# Nanobody mutants against a Tubby C-terminal domain-containing protein

The site on this target, a Tubby C-terminal domain-containing protein from Bacillaceae, poses a problem of mixed chemistry. Its strands and loops set leucine, valine and tyrosine among small hydroxyl-bearing residues and charged groups, most of them acidic. A binder has to cover the nonpolar surface while compensating any polar groups that it takes away from water. All structures and binding outcomes here come from computation rather than measurement.

Target sequence: MSFDFFYDVPTRITSNVEIDILNKDRKVEYQIQKYHRNIWQKLLALHFTTWFINVSLKDMNETKLEVAEDIGVAKRKWKLNGLSELQGVILTDTSKFKMSEKKLEFSYQGKQYLISKQTSSKQTSFYEGTDLIVVMEENSKTPPRTNYITLEKESCLPIPTILTMLHLFEIGV

Starting nanobody: QLQLVESGGGLVQAGGSMRLSCAASRNINNYVVGWHRQAPGKQRELVAKIIARFPGYADSVKGRFTISRDNTKNTVYLQMNSLKVEDTAVYYCAAKQIPLDEEYWGQGTQVTVSS

Co-folded model of the target and the binder:
């Protein structure tokens, strides 16, 4: 089956291990990593594993192309703070019942975006308005697993930003 | 409004094959399209779904049923092989536009599997 990128999902959400993202030619094109901003975030995350999830993505020249920083207090939210034109955009976890469906939403340049996954499904869908622009498919419901990413339609979103948000959705939503 | 019309149902002997079609009144590429079935006295259940080119199946039909789409005809197919009496049901086509939380249903087609 054709895909544009793939990567292995870590077994533990608390892992700060750098993950290689490979392209369709099986060459590493990006590296993506969960991190904590300081020692206090790291210590609290040992007990509250979904807290303080920050994600950074870099190219093979060690340039950080995109960053999503956890800014949630009462609601889970992230702020994009990388090199993309989306700097300052707020991503919001809008899931109501995570036993059935997970959602991450944001607005950019007057368009609404939704990343959505039915909990029982192997597919994560990424929408620009009503247009399906990306599908991420896992090869197993349980780790260890591989995620395969297909760009279904052209979007104004940069590839590094798409990949960062998909991984953030995987580990933090 | 999106209209869905199922066809291809009927009577078939156990072990046989049947193909259902769901014709949409307009382009459905951005929809999650699925087949559901309801046997007498039972709850409606999802059988198979497809988003873009990515199919998903209920465990009870894995390996026997195949969902596919033809984008040029705005049509989604369900190929049912190795049919069992337990597959007897009314089969419904459904299409969901996730961002708008809108669902459309066909009227259903009867599939009867005789022993």
């Amino acid at each position: 089956m054709s895909f544009d990128f793939f990567y292995d999902v870590p077994t533990r959400i608390t892992s700060n291990v750098e993950i290689d993202i490979l392209n369709k030619d099986r060459k590493v094109e990006y590296q993506i990593q969960k991190y904590h901003r300081n020692i206090w975030q790291k210590l609290l995350a040992l007990h509250f594993t979904t807290w303080f999830i920050n994600v950074s993505l870099k190219d093979m020249n060690e340039t950080k192309l995109e960053v999503a920083e956890d800014i949630g207090v009462a609601k889970r939210k992230w702020k994009l703070n990388g090199l993309s034109e989306l700097q300052g955009v707020i991503l919001t976890d809008t899931s109501k019942f995570k036993m059935s469906e997970k959602k991450l939403e944001f607005s950019y340049q007057g368009k609404q975006y939704l990343i959505s996954k039915q909990t029982s499904s192997k597919q994560t869908s990424f929408y620009e308005g009503t247009d399906l622009i990306v599908v991420m498919e896992e090869n197993s419901k349980t780790p260890p697993r591989t995620n395969y990413i297909t760009l279904e339609k052209e979007s104004c979103l940069p590839i590094p930003t798409i990949l960062t948000m998909l991984h953030l959705f995987e580990i933090g939503v | 409004q999106l209209q869905l019309v199922e066809s291809g149902g009927g009577l078939v002997q156990a072990g046989g094959s049947m193909r259902l079609s769901c014709a949409a009144s307009r382009n459905i590429n951005n929809y999650v399209v699925g087949w559901h079935r309801q046997a007498p006295g039972k709850q409606r259940e999802l059988v198979a779904k497809i988003i873009a080119r990515f199919p998903g199946y209920a465990d009870s039909v894995k390996g026997r049923f195949t969902i596919s789409r033809d984008n040029t005809k705005n049509t989604v197919y369900l190929q049912m092989n190795s049919l069992k009496v337990e597959d007897t049901a009314v089969y419904y086509c459904a299409a969901k536009q996730i961002p708008l939380d809108e669902e459309y249903w066909g009227q259903g087609t009867q599939v009867t599997v005789s022993s």

Numbering runs sequentially along each chain and follows no antibody scheme. In the starting model, the binder's CDR1 meets target Asp131 and Leu132, CDR2 stretches from target Ser121 to Glu152, and CDR3 lies over target Leu114, Tyr127 and Thr130. Every mutation is in the binder, and each mutant is compared with the parent, meaning the best design up to that point.

1. This mutant has glutamate in place of Gly56, a CDR2 residue with no lasting contact with the target. If this mutation is made, the nanobody is predicted to bind better, and the mutant becomes the parent. Glu56 rests against target Ser121 and hydrogen-bonds to it and to the backbone of target Lys122. Nearby, binder Phe54 trades its packing against target Gln123 and Glu137 for a backbone hydrogen bond to Gln123 and contact with target Glu152. The carboxylate probably anchors CDR2 to a loop that glycine has no side chain to reach.

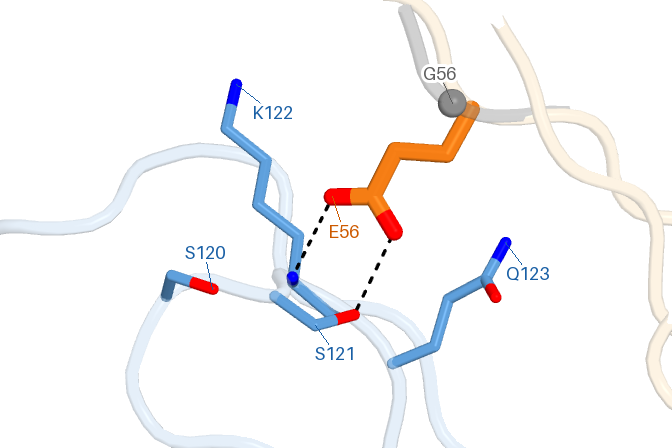
Glutamate in place of Gly56 beside target Ser120, Ser121, Lys122 and Gln123, with the old residue gray, the new side chain orange and the target's residues blue. These views use one predicted model apiece and draw its polar contacts as dashes; the text follows the consensus of the predictions, so the two can differ.

2. Lysine goes in place of Phe54 in CDR2, where the ring lies against target Val135, Thr150 and Glu152 and the backbone hydrogen-bonds to target Gln123. Against the parent, this mutation is predicted to give a far better binder, and it is carried forward. Lys54 keeps the backbone bond and the contacts with Val135 and Thr150, while adding contact with target Glu137, a hydrogen bond to Thr150 and a salt bridge to Glu152. Binder Arg53 gives up its own bridge to Glu152, and binder Asn30, Ile51 and Ala52 gain packing. Lysine seems to suit this spot because its hydrocarbon stem covers nonpolar surface while its charged tip answers the acidic surroundings.

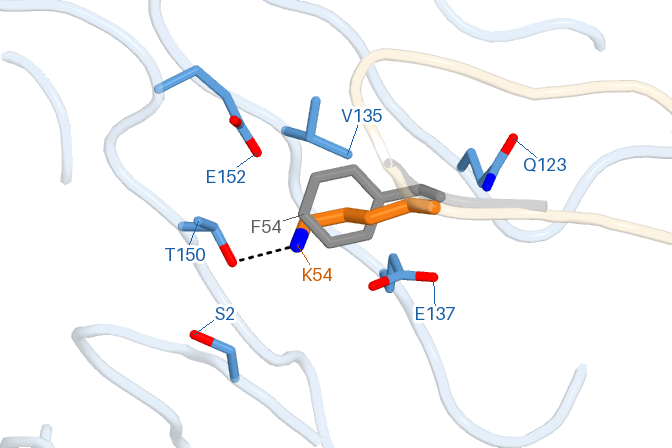
Lysine in place of Phe54, with target Ser2, Gln123, Val135, Glu137, Thr150 and Glu152.

3. Arginine stands in place of Asn29, a CDR1 residue that has no consistent partner on the target. As long as this mutation is included, the binder is expected to track the parent closely, so the parent stays. Arg29 hydrogen-bonds to the backbone of target Leu132 and Glu152. These new bonds may only repay the cost of ordering and partly dehydrating a long, flexible side chain.

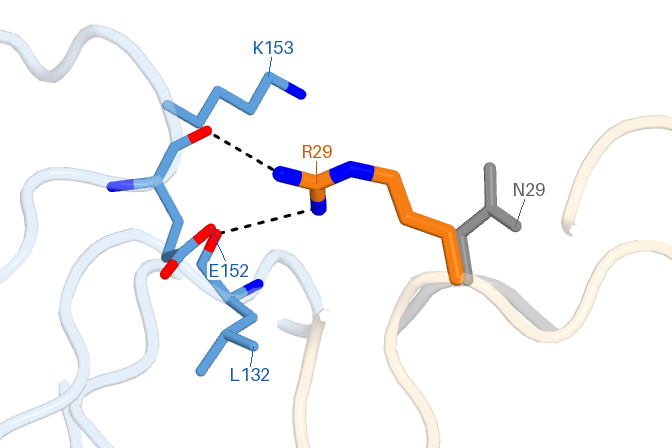
Arginine in place of Asn29, with target Leu132, Glu152 and Lys153.

4. This mutant has glutamine in place of Glu56, which touches target Ser121 and Gln123 and hydrogen-bonds to Ser121 and the backbone of target Lys122. With glutamine present, predicted binding falls sharply, and Glu56 is retained. The mutant has no reliably modelled pose, so its contacts are unknown. Because the two side chains are nearly the same size, the loss suggests a need for the negative charge or for both accepting oxygens of the carboxylate.

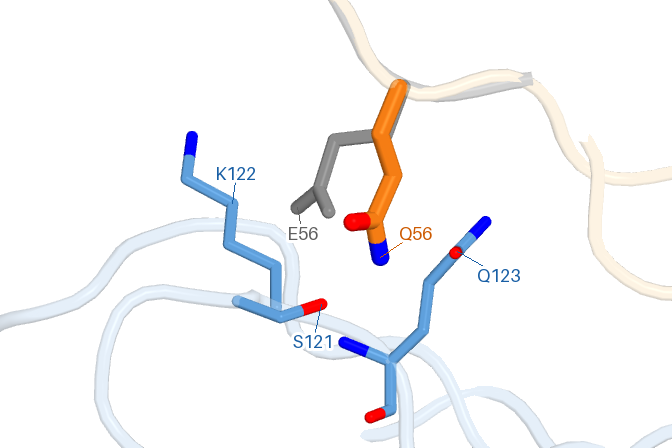
Glutamine in place of Glu56, laid onto the parent's pose, with target Ser121, Lys122 and Gln123.

5. Leucine goes in place of Ile98, the CDR3 residue that leans on target Tyr127. The mutation likely makes the nanobody a much looser binder than the parent, according to the prediction, and it is dropped. The model cannot place this mutant on the target with any certainty. Leucine matches isoleucine in size and greasiness, so the position of the branch may matter, either for fitting the tyrosine ring or for shaping the loop.

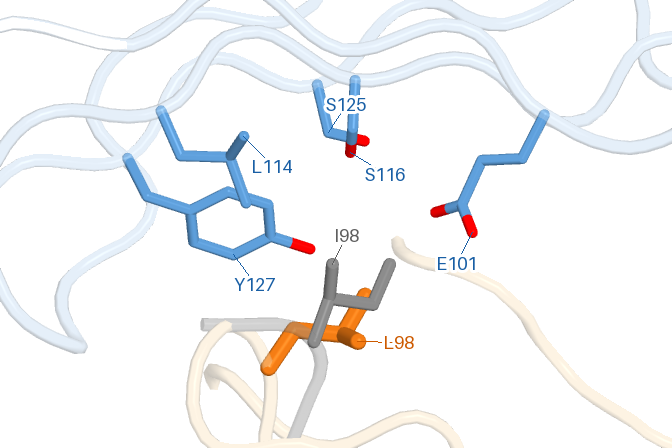
Leucine in place of Ile98, with target Glu101, Leu114, Ser116, Ser125 and Tyr127.

6. Serine stands in place of Asn30 in CDR1. The asparagine touches target Thr130 and Asp131 and hydrogen-bonds to Asp131 and the backbone of target Leu132. If this mutation is made, the nanobody is predicted to bind about equally well, and the parent is unchanged. Ser30 keeps the packing against Asp131 and the bond to the Leu132 backbone but loses the rest. A small polar group that reaches this backbone appears to be enough.

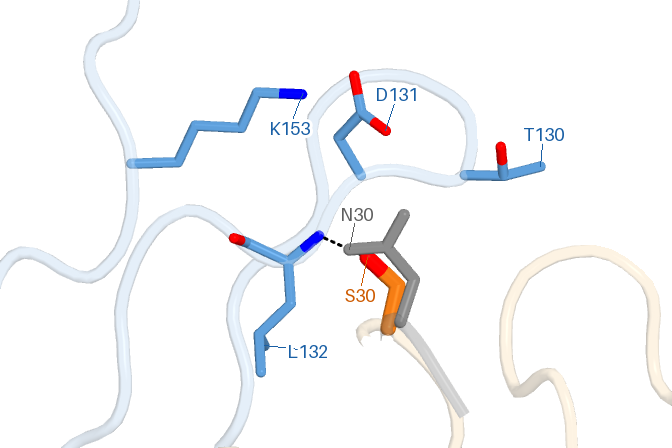
Serine in place of Asn30, with target Thr130, Asp131, Leu132 and Lys153.

7. This mutant carries tryptophan in place of Glu56, the hydrogen-bonding partner of target Ser121 and the target's Lys122 backbone. Compared with the parent, it is predicted to be a far poorer binder and is set aside. No trustworthy pose emerges. The indole is bulky and cannot accept hydrogen bonds as a carboxylate does, but since glutamine also fares badly, the missing carboxylate is the simpler explanation.

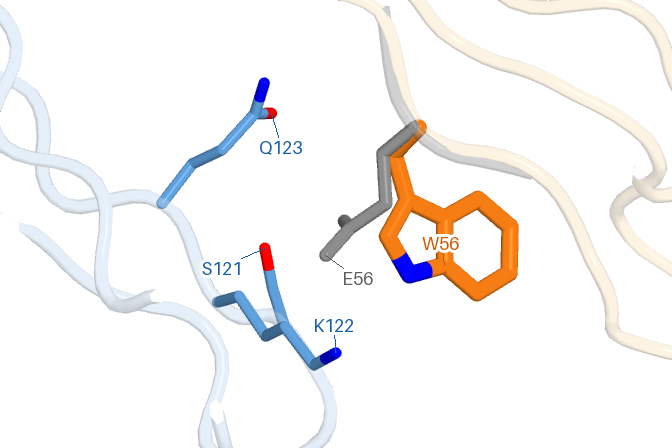
Tryptophan in place of Glu56, laid onto the parent's pose, with target Ser121, Lys122 and Gln123.

8. Glutamine goes in place of Pro55, a CDR2 residue that only grazes target Gln123. As long as it carries this mutation, the binder is expected to underperform the parent by a wide margin, so proline stays. Gln55 just brushes target Gln123 and Glu137. Binder Lys54 gains a hydrogen bond to the backbone of target Ser2 but loses its contact with target Val135 and its salt bridge to target Glu152, and binder Asn30 leaves target Thr130. Proline's rigid ring probably holds the loop in a shape that aims Lys54.

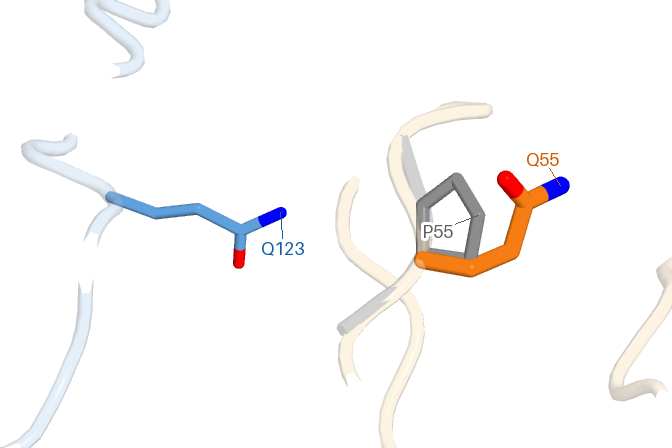
Glutamine in place of Pro55, with target Gln123.

9. Leucine stands in place of Ile51, a CDR2 residue seated against target Gln123 and Leu132. With leucine at this position, computed binding falls steeply, and the parent keeps Ile51. The modelled pose is too uncertain for contacts to explain the loss. In this parent, moving the branch may upset the fit of CDR2 against the target's strands.

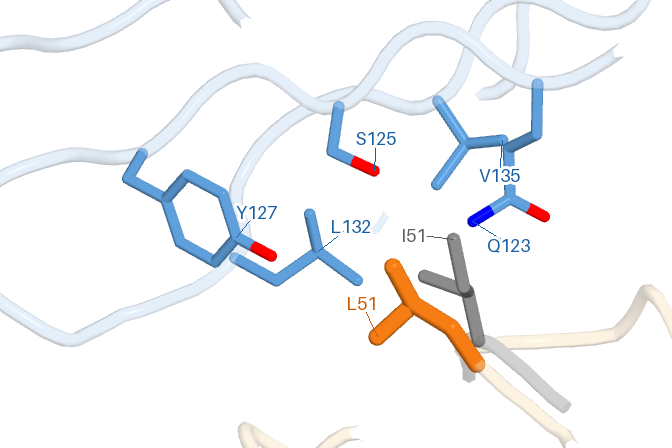
Leucine in place of Ile51, with target Gln123, Ser125, Tyr127, Leu132 and Val135.

10. This mutant has tryptophan in place of Asn30, which sits against target Thr130 and Asp131 and hydrogen-bonds to Asp131 and the target's Leu132 backbone. The mutation is expected to make the nanobody a much looser binder than the parent, and it is not kept. No dependable arrangement of the complex is found. A large ring plausibly crowds a spot where serine suffices and fails to reproduce the bond to the backbone.

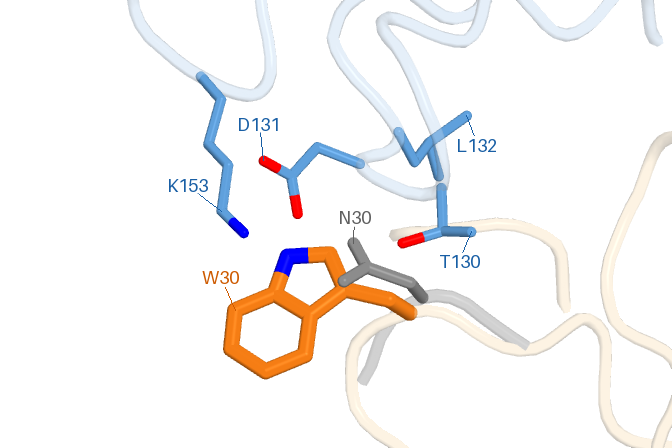
Tryptophan in place of Asn30, laid onto the parent's pose, with target Thr130, Asp131, Leu132 and Lys153.

11. Leucine goes in place of Gln97, a CDR3 residue resting on target Thr130. If this mutation is made, the nanobody is predicted to bind better, and this mutant becomes the parent. Leu97 rests on the same threonine. Binder Pro99 loses contact with Thr130, while the backbone of binder Asn30 gains a hydrogen bond to target Tyr127. Leucine may cover the threonine's methyl group at a lower dehydration cost than an amide, and may also let CDR1 settle closer.

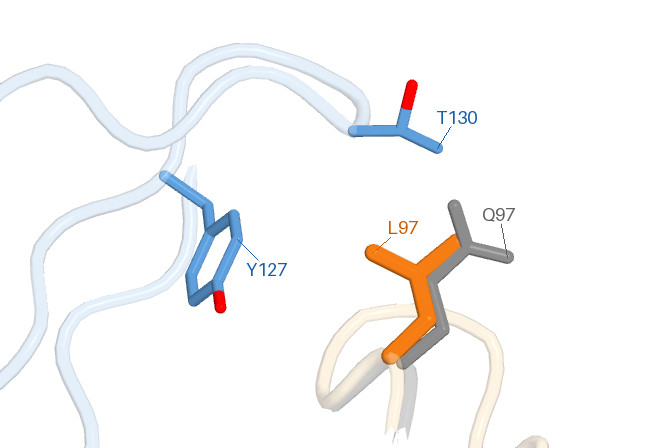
Leucine in place of Gln97, with target Tyr127 and Thr130.

12. Asparagine stands in place of Pro55, which in this parent skims target Gln123 and Glu137. Against the parent, the mutation is predicted to leave a far poorer binder, and it is dropped. Asn55 makes the same faint contacts, but binder Ile51 parts from target Gln123, and binder Lys54 loses its packing against target Thr150 and its salt bridge to target Glu152. Both replacements for proline break this bridge, which supports a role in shaping the loop.

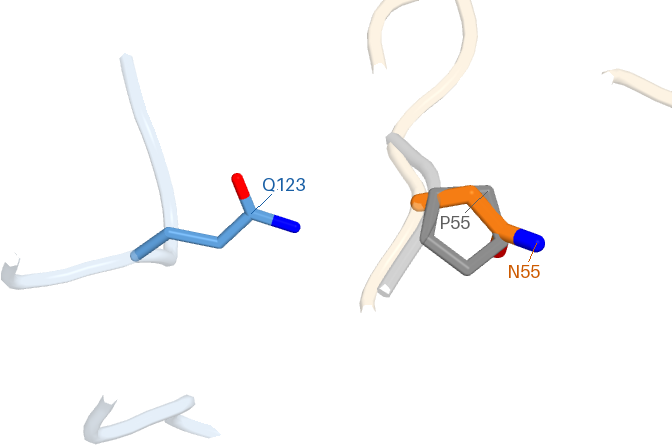
Asparagine in place of Pro55, with target Gln123.

13. Leucine goes in place of Ile51 again, now in the parent carrying Leu97, where the isoleucine contacts target Gln123, Ser125, Leu132 and Val135. With this mutation included, the binder is expected to stay close to the parent, which remains as it is. Leu51 touches all the same residues. The contrast with mutant 9 suggests that tolerance here depends on the rest of the interface, perhaps because Leu97 steadies the pose enough to absorb a change of shape.

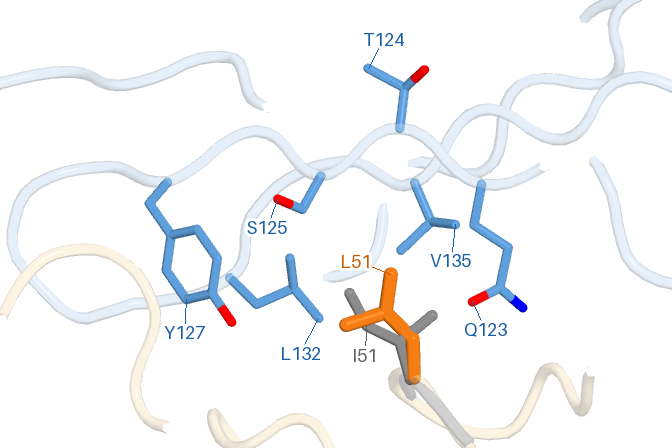
Leucine in place of Ile51, with target Gln123, Thr124, Ser125, Tyr127, Leu132 and Val135.

14. This mutant has valine in place of Asn30. The asparagine now lies against target Thr130 and Asp131, hydrogen-bonds to Asp131 and the backbone of target Thr130 and Leu132, and bonds through its own backbone to target Tyr127. With valine present, predicted binding falls a long way, so Asn30 stays. Val30 makes only glancing contact with Tyr127, Thr130 and Asp131, and binder Ile51 and Ala52 lose their packing against target Gln123 and Glu152, respectively. Small size is apparently not enough without a side chain that can hydrogen-bond.

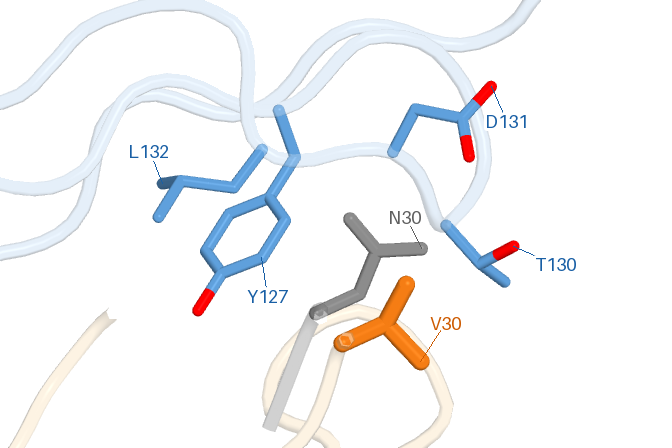
Valine in place of Asn30, with target Tyr127, Thr130, Asp131 and Leu132.

15. Valine goes in place of Leu97, which lies against target Thr130. The mutation is predicted to make the nanobody a much looser binder than the parent, and leucine is retained. Val97 still touches Thr130, but binder Pro99 exchanges target Gly129 for target Leu114. Binder Asn30 loses its packing against target Asp131 and its bond to the backbone of target Leu132. The shorter side chain, branched close to the backbone, may shift CDR3 and unseat CDR1 with it.

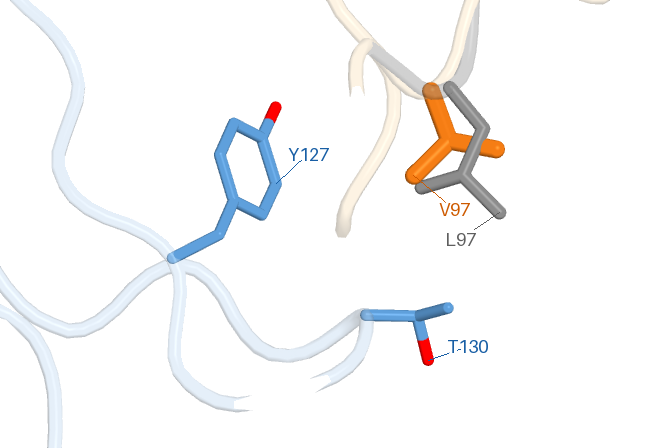
Valine in place of Leu97, with target Tyr127 and Thr130.

16. Aspartate stands in place of Asn30, the CDR1 residue that hydrogen-bonds to target Tyr127, Thr130, Asp131 and Leu132. If this mutation is made, the nanobody is predicted to bind about as well as the parent, which stays. Asp30 keeps the bonds to Tyr127 and the Leu132 backbone, touches Asp131 and Leu132, and forms a salt bridge with target Lys153. It also brings a negative charge close to Asp131, and that repulsion may cancel the benefit of the bridge.

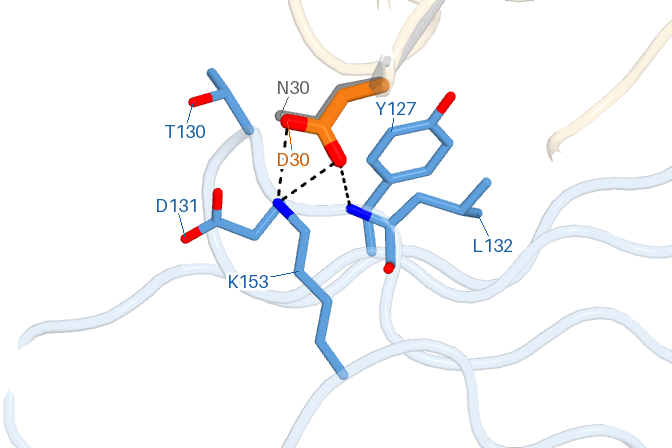
Aspartate in place of Asn30, with target Tyr127, Thr130, Asp131, Leu132 and Lys153.

The best design of the series is mutant 11, which is predicted to bind far better than the start and has a confidently modelled interface. It carries lysine in place of Phe54, glutamate in place of Gly56 and leucine in place of Gln97.

Final nanobody: QLQLVESGGGLVQAGGSMRLSCAASRNINNYVVGWHRQAPGKQRELVAKIIARKPEYADSVKGRFTISRDNTKNTVYLQMNSLKVEDTAVYYCAAKLIPLDEEYWGQGTQVTVSS

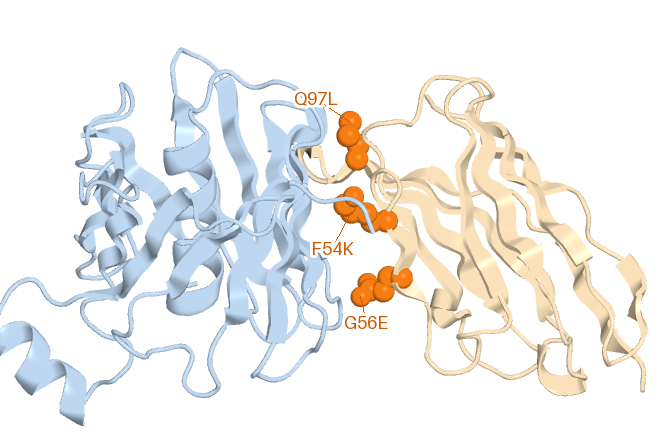
The whole final complex, with the target pale blue, the binder pale orange and the side chains that differ from the start shown as orange spheres.

Against this target, the predictions favor a CDR2 with opposite charges on either side of a proline. Binder position 54 does best with lysine, which crosses target Val135 and Thr150 to pair with target Glu152. Position 56 does best with glutamate, which hydrogen-bonds to the target loop at Ser121 and Lys122. Binder Pro55 makes little contact itself but appears to keep the lysine aligned. In CDR1, position 30 calls for a small polar side chain that bonds to the backbone of target Leu132, and serine and aspartate each roughly match asparagine.

For packing, the predictions favor specific aliphatic shapes: binder Leu97 on target Thr130, binder Ile98 on target Tyr127, and binder Ile51 against target Gln123 and Leu132, with leucine tolerated at 51 only in the parent carrying Leu97. They argue against a bulky or nonpolar residue at binder position 30, removing the carboxylate at 56 or replacing the proline at 55. They also warn against treating similar residues as interchangeable, since valine at 97 and leucine at 98 each bring a large loss of predicted binding.